Mutating an antibody Fv against a Flavobacteriaceae HPt domain-containing protein

The target is an HPt domain-containing protein from Flavobacteriaceae, or possibly one domain of it: MSKGYSLKNVNELSGGDDEFVAVLVQTFLEEIPPDLDSMVQAVDSDNPQMAYQYAHKMKPNLQLFDIDLLTQIKQVEAWSKNNKAKEQIKPVLNDIVAAVNNAIEHLKEDFA

The starting binder is an antibody Fv: VH: EVQLVQSGAEVKKPGSSVKVSCKASGGTFNKYGVSWVRQAPGQGLEWMGGIFPLIDYTNYAQKFQGRVTITADESTSTAYMELSSLRSEDTAVYYCARKLRDEDNPNSVYVSWGQGTLVTVSS VL: NFMLTQPHSVSESPGKTVTISCTRSSGSIGKYGVYWYQQRPGSAPTTVIYRNTNRPSGVPDRFSGSIDSSSNSASLTISGLKTEDEADYYCQSLGKLGVHWVFGGGTKLTVL

Predicted complex (target, then binder):
Amino acid sequence: MSKGYSLKNVNELSGGDDEFVAVLVQTFLEEIPPDLDSMVQAVDSDNPQMAYQYAHKMKPNLQLFDIDLLTQIKQVEAWSKNNKAKEQIKPVLNDIVAAVNNAIEHLKEDFA
Amino acid sequence: EVQLVQSGAEVKKPGSSVKVSCKASGGTFNKYGVSWVRQAPGQGLEWMGGIFPLIDYTNYAQKFQGRVTITADESTSTAYMELSSLRSEDTAVYYCARKLRDEDNPNSVYVSWGQGTLVTVSS
Amino acid sequence: NFMLTQPHSVSESPGKTVTISCTRSSGSIGKYGVYWYQQRPGSAPTTVIYRNTNRPSGVPDRFSGSIDSSSNSASLTISGLKTEDEADYYCQSLGKLGVHWVFGGGTKLTVL
């Protein structure tokens, strides 16, 4: 069953330390949900500068948890720079939200 | 052969502060956490807090929140624990404890302990 | 908030086997790893078991750790008891959000 994340990069950083892994998971669960919500709100409000800022901010944590969204995050960043209609980015945004929420749900089951 | 060497015993007056050091040899200092644990005479082990220097993350036990400060200096591979507003009940042996990589299980770590530092608080 | 409960003392004869229990009051006992420490009088603690069942290099194989999910407890078992095993033994696990250390009250092992 797909958990939507892996601990590969987390374990490399932490040396497999249970406590350090827990701190990294805690930081993810505290920071990613509000950043995701802010990115979505920025798109809905036609605020490309803020959408870019939050998309860019989430990248390190998404990569750390091996969540394969780099292409989609870059599409949000490009949308924010290229004056495109928000309807063009909404399908990508929905994919990001679904994948992140799936990872959050499984991380909560596995750690919280 | 990683070793944790702590600073020497101290005698303090009530109301003062103490800062105990814990120097690590070997390995990557900032990669693993350092915790501080104390033991009053005849009593059990009590966790005070810890630091993960790589991400500059500290966490303190609620009992010590506001009185304890834990820091690390990567250039000297040394962690510090400072306890303020000392009372007689703070008389204890203070230990640092650090996570170390298990050579037989390279994606796992275990806890190694410093030798302890006796802090005596008396008037 | 949770507690780890250990018996205050246990005793057994040389050559025999002793088991020291560590019962967790809430949350799953083995989720974040259970650690066991030995402390001889006047000495710093040393780790004898980490992450439920693992022994650090140099710890004799007569020391073993186990988890019993049905009783929500961990156990340290010492077989072939030697007089040098006489010490205090502490269990430890992670608590709130996986980042808070909680110790059991300790068990004094007497080897008669």

The site centres on the target's Gly15 to Asp17 loop and the helix after it, where acidic Asp18 and Glu19 adjoin hydrophobic Phe20, Ala22 and Val23. Leu13 and the helix around Phe111 also contribute. Binder residues carry H: for the heavy chain or L: for the light chain, target residues have no prefix, and numbering is sequential along each chain. All structures and outcomes here are computed, and none is measured. Each candidate is made from the current lead and compared with it, beginning with the starting design.

What does H:Val109Gln do? This CDR-H3 valine rests against Asp17.

Prediction: The candidate ranks worse and is dropped. It cannot be placed reliably on the target, so contacts offer no explanation.

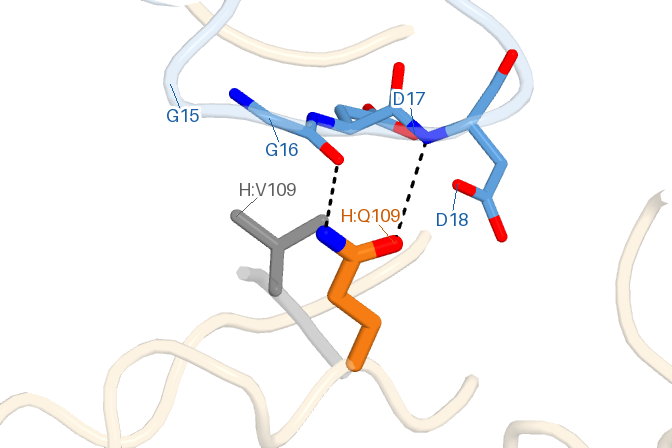
H:Val109Gln, with the old side chain in gray, the new one in orange and target residues Gly15 to Asp18 in blue. The close-ups each come from a single predicted structure, whose polar contacts are dashed; the discussion ignores those that don't recur across predictions.

How does H:Val109Ile fare, replacing the same valine beside Asp17?

Prediction: It ranks about level, and the valine stays. Isoleucine touches Gly15 instead, while the L:Arg51 salt bridge to Asp18 and the L:Val99 contact with Ala22 disappear. The extra methyl group seems to be tolerated without adding anything.

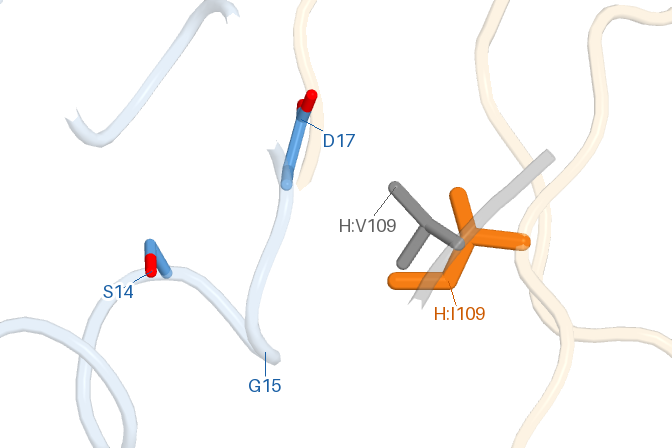
H:Val109Ile with target residues Ser14, Gly15 and Asp17.

What follows from combining H:Phe52Leu, H:Tyr57Trp, L:Tyr32Gln and L:Gly33Arg? In CDR-H2, H:Phe52 lies against Glu19, Phe20 and Val23, and H:Tyr57 against Val23. In CDR-L1, L:Tyr32 contacts Phe111 and hydrogen-bonds to its backbone, while L:Gly33 grazes Asp18.

Prediction: The combination comes out behind and is set aside. It yields no dependable structure of the complex, and no single mutation can be blamed.

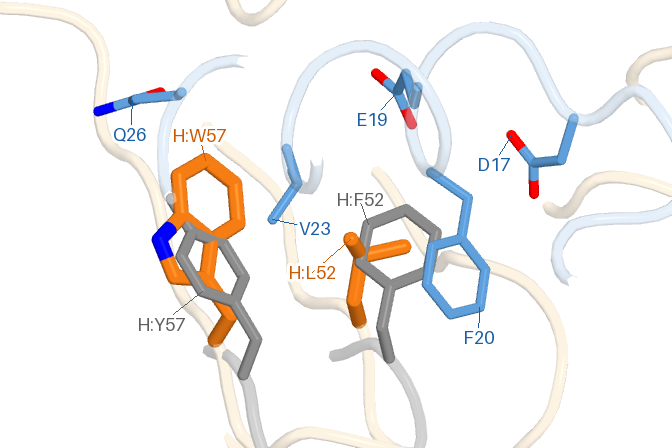
H:Phe52Leu and H:Tyr57Trp with target residues Glu19, Phe20, Val23 and Gln26.

What happens with H:Tyr57Arg, which replaces the aromatic ring lying on Val23?

Prediction: The modelled interaction gets stronger, and this candidate becomes the current lead. Arginine keeps the Val23 contact, lies along Gln26, hydrogen-bonds to Gln26 and Thr27, and forms a salt bridge with Glu30. Elsewhere, the L:Gly33 backbone gains a hydrogen bond to Asp18, and L:Tyr32 loses its bond to Phe111. Arginine probably suits this spot because its hydrocarbon stem covers the valine while its charged tip reaches polar residues farther along the helix.

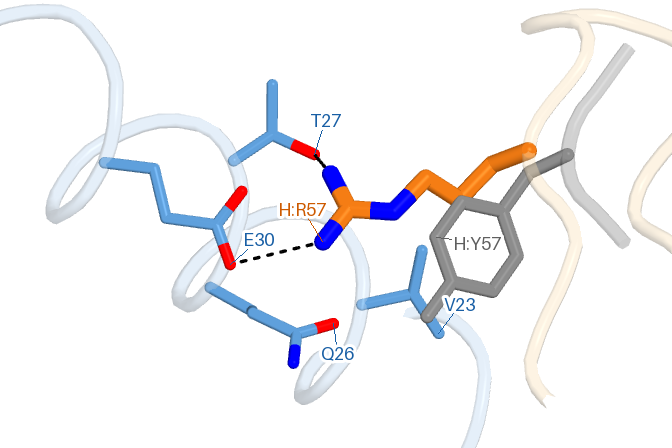
H:Tyr57Arg with target residues Val23, Gln26, Thr27 and Glu30.

What is the effect of L:Gly98Pro? This CDR-L3 glycine only brushes Asp18, Glu19 and Ala22.

Prediction: The candidate ranks better, so the proline is carried forward, although it merely skims Gln26. Hydrogen bonds appear from H:Asn59 to Gln26, L:Tyr35 to Asp18 and L:Tyr32 to the Phe111 backbone. Those from H:Arg57 to Thr27 and L:Gly33 to Asp18 go, as does the packing of H:Lys99 against Asp17. Proline restricts the backbone, so it may help indirectly by steadying the loop.

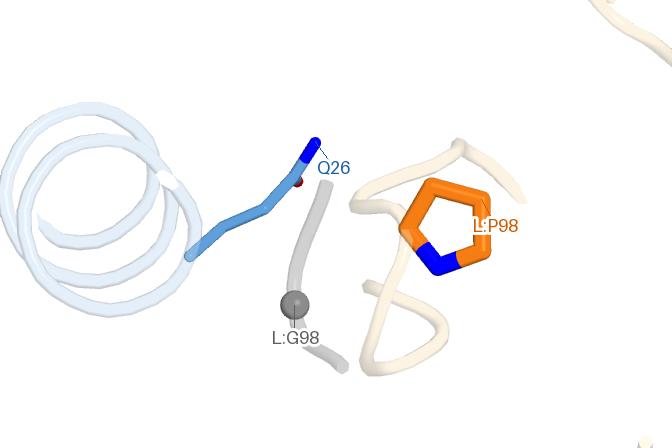
L:Gly98Pro with target residue Gln26, the old binder overlaid on the new pose.

Where does H:Val109Leu land? The valine still sits against Asp17.

Prediction: The ranking hardly moves, and the current lead stands. Leucine keeps the Asp17 contact, while L:Tyr35 loses its bond to Asp18. As with isoleucine, a larger aliphatic group apparently has little to gain beside this polar loop.

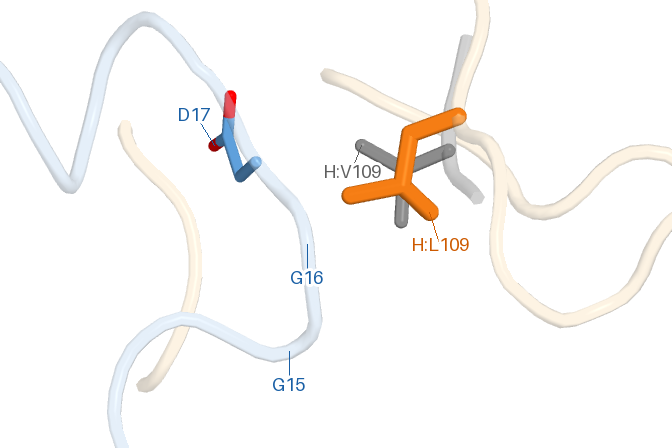
H:Val109Leu with target residues Gly15, Gly16 and Asp17.

What does H:Phe52His do to the ring that meets Glu19, Phe20 and Val23?

Prediction: The candidate comes out about even and is not adopted. Histidine touches Glu19 and Val23 and hydrogen-bonds to Glu19, but leaves Phe20. Among other shifts, H:Arg57 regains its bond to Thr27 and L:Tyr32 loses its bond to Phe111. The gains and losses may simply cancel.

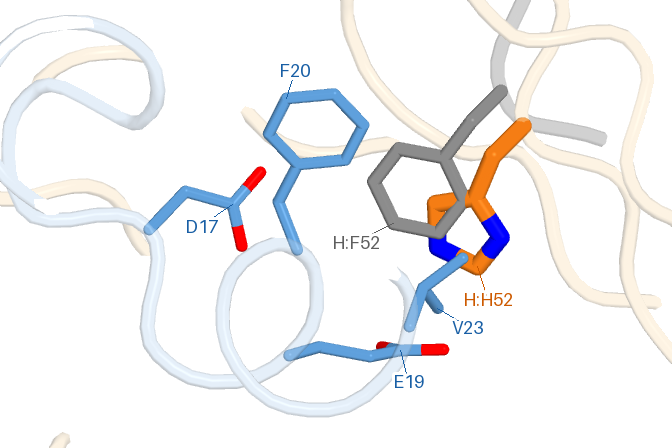
H:Phe52His with target residues Asp17, Glu19, Phe20 and Val23.

What if H:Phe52His comes together with H:Val34Ile, H:Arg101Pro and L:Tyr32Ser? H:Phe52 contacts Glu19, Phe20 and Val23, H:Val34 has no lasting target contact, H:Arg101 grazes Gly15, and L:Tyr32 holds Phe111 through packing and a hydrogen bond.

Prediction: This set comes out ahead, and all four mutations enter the current lead. Histidine keeps the phenylalanine's partners, H:Ile34 and H:Pro101 make no stable contact, and L:Ser32 brushes Asp18. In CDR-L3, L:Lys96 now meets Ala22 and L:Leu97 reaches Leu29 and Phe111, though L:Val99 stops packing against Gln26. The added hydrophobic contact may explain the gain. Histidine alone makes little difference, so the other mutations probably matter, but their shares cannot be separated.

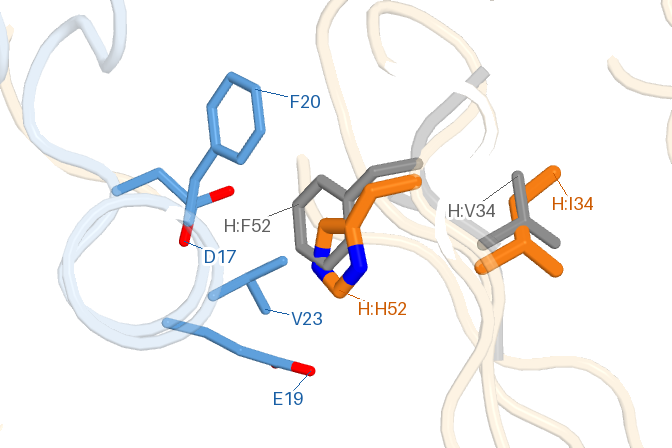
H:Phe52His and H:Val34Ile with target residues Asp17, Glu19, Phe20 and Val23.

How does H:Tyr32Phe compare? This CDR-H1 tyrosine makes only glancing contact with Asp17.

Prediction: The modelled interaction is essentially unchanged, and tyrosine is retained. Phenylalanine settles against Asp17, but a nonpolar ring probably gains little from a carboxylate.

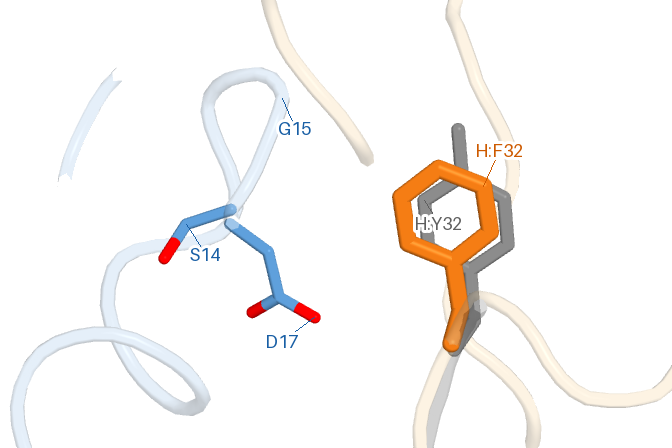
H:Tyr32Phe with target residues Ser14, Gly15 and Asp17.

What about H:Tyr32Phe with H:Asn59Pro, L:Leu94Val and L:Leu97Phe? H:Tyr32 skims Asp17, H:Asn59 hydrogen-bonds to Gln26, L:Leu94 touches Glu19, and L:Leu97 lies against Gln26, Leu29 and Phe111.

Prediction: The candidate ranks far worse and is discarded. H:Phe32 meets Asp17, L:Val94 keeps Glu19, L:Phe97 adds Val25, and H:Arg57 picks up Thr27 and a salt bridge with Glu31, so added contacts are no guarantee of a better rank. H:Pro59 loses the bond to Gln26 and may distort the backbone. That is a plausible cause, but the proline is not tested alone.

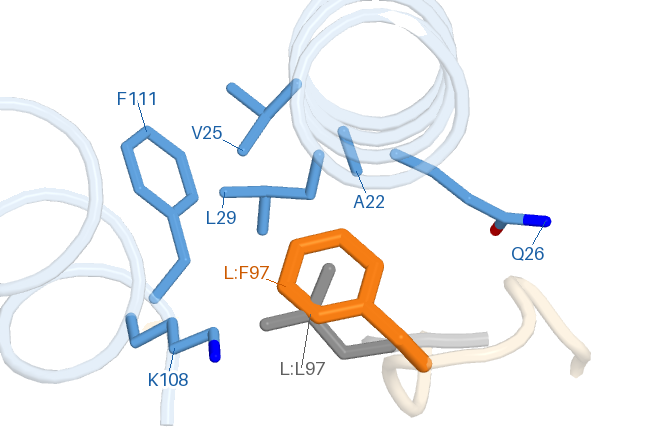
L:Leu97Phe with target residues Val25, Gln26, Leu29 and Phe111.

What comes of L:Pro98Glu, where the proline lightly touches Gln26?

Prediction: The modelled interaction gets much weaker, so proline stays. Glutamate also just grazes Gln26, but L:Leu97 loses Gln26 and Leu29, L:Val99 trades packing against Glu19 for Gln26, and H:Lys99 settles against Glu19. Since glycine also ranks below proline, loop shape probably matters. A negative charge near this acidic site may add to the cost.

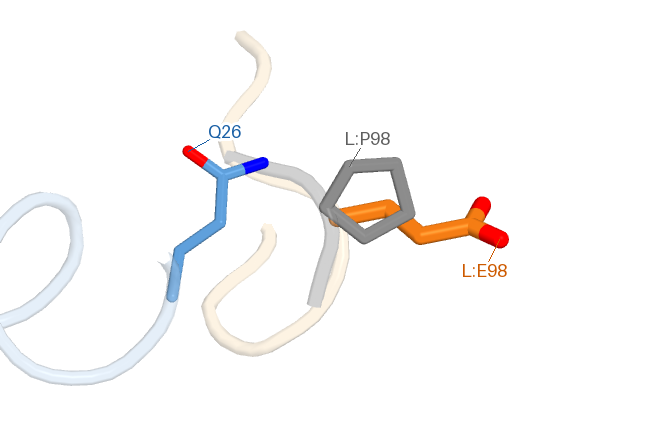
L:Pro98Glu with target residue Gln26.

What does H:Lys99Gly do? This CDR-H3 lysine forms salt bridges with Asp17 and Glu19.

Prediction: It ranks about the same, and the current lead keeps its lysine. Glycine makes no lasting contact, while L:Arg51 gains a salt bridge with Asp18. That may compensate, or the lysine's bridges may barely repay the cost of shedding water.

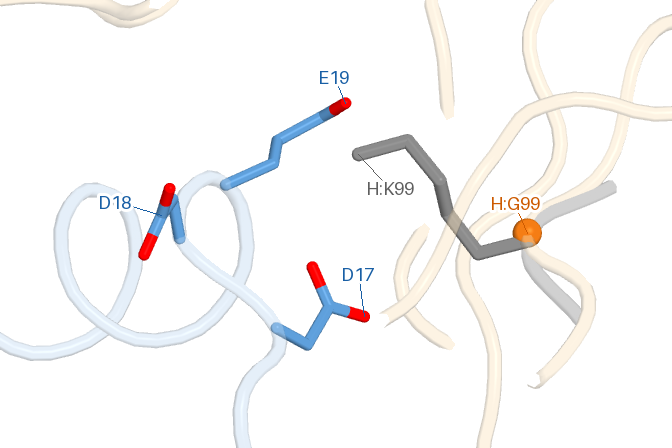
H:Lys99Gly with target residues Asp17, Asp18 and Glu19.

How does L:Val99Phe turn out? This CDR-L3 valine sits among Glu19, Ala22 and Val23, and its backbone hydrogen-bonds to Gln26.

Prediction: The candidate falls far behind and is not kept. Its placement is uncertain, but a likely reason is that the ring is too large for the valine's space against the helix.

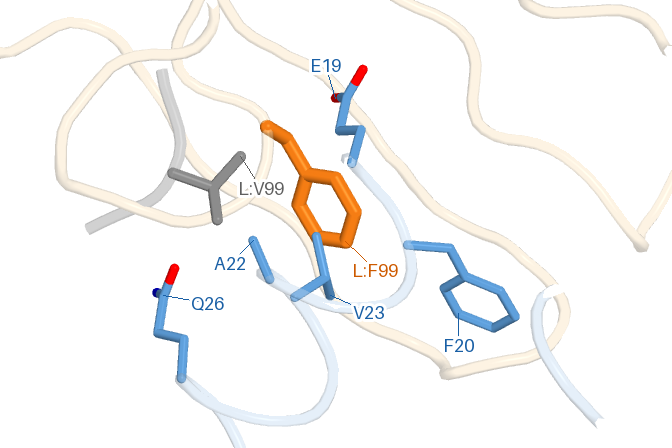
L:Val99Phe overlaid on the earlier design's pose, with target residues Glu19, Ala22, Val23 and Gln26.

What results from H:Lys31Phe, L:Leu94Asn, L:Leu97Gln and L:Val99Tyr together? H:Lys31 brushes Leu13, Gly15 and Phe20, while the three CDR-L3 residues between them cover Glu19, Ala22, Val23, Gln26, Leu29 and Phe111.

Prediction: This set ranks far worse, leaving the current lead in place. No trustworthy pose emerges. Another large ring at L:99 may be responsible, as may the polar replacements for the leucines, but none is isolated here.

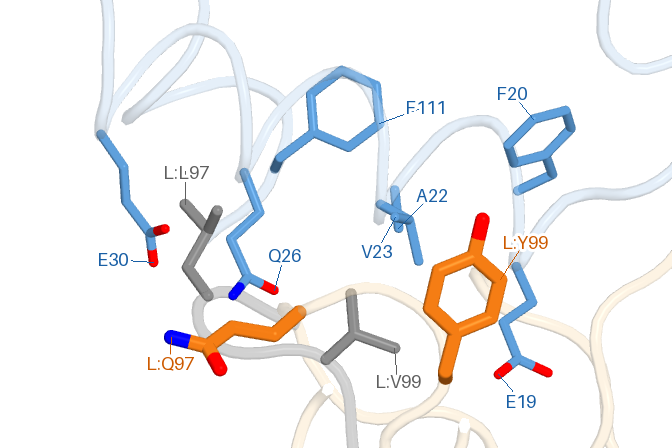
L:Val99Tyr and L:Leu97Gln overlaid on the earlier design's pose, with target residues Glu19, Ala22, Val23, Gln26 and Phe111.

The best design carries H:Val34Ile, H:Phe52His, H:Tyr57Arg, H:Arg101Pro, L:Tyr32Ser and L:Gly98Pro. It ranks far better than the start, and its interface is predicted with confidence.

Its sequence is: VH: EVQLVQSGAEVKKPGSSVKVSCKASGGTFNKYGISWVRQAPGQGLEWMGGIHPLIDRTNYAQKFQGRVTITADESTSTAYMELSSLRSEDTAVYYCARKLPDEDNPNSVYVSWGQGTLVTVSS VL: NFMLTQPHSVSESPGKTVTISCTRSSGSIGKSGVYWYQQRPGSAPTTVIYRNTNRPSGVPDRFSGSIDSSSNSASLTISGLKTEDEADYYCQSLGKLPVHWVFGGGTKLTVL

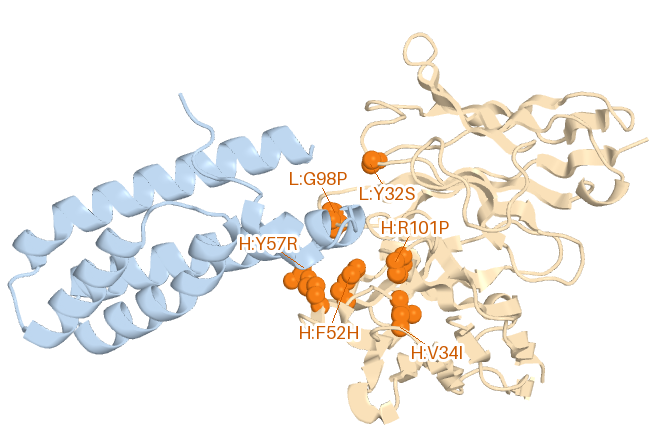
The final complex, with the target in pale blue, the binder in pale orange and side chains that differ from the start as orange spheres.

Against this target, the predictions favor a binder that covers the helix from Glu19 to Glu30 with CDR-H2 and CDR-L3. On the heavy chain, that means a histidine or phenylalanine ring at H:52, aliphatic H:Leu54 and H:Ile55 over Phe20, a long, positive arginine at H:57 spanning Val23 to Glu30, and H:Asn59 bonding to Gln26. On the light chain, it means compact valine at L:99, proline at L:98 and leucine at L:97 reaching Leu29 and Phe111, with L:Leu94 and L:Trp101 meeting Glu19. Single mutations support the choices at H:57, L:98 and L:99 most directly, while the others rest largely on modelled contacts.

The predictions are more tolerant around Asp17, where valine, isoleucine and leucine all serve at H:109 and the H:Lys99 salt bridges appear dispensable. They disfavor glutamine at H:109, glutamate at L:98 and bulky aromatics at L:99. Proline at H:59 and polar replacements for the CDR-L3 leucines are also suspect, though only on the evidence of combined mutations.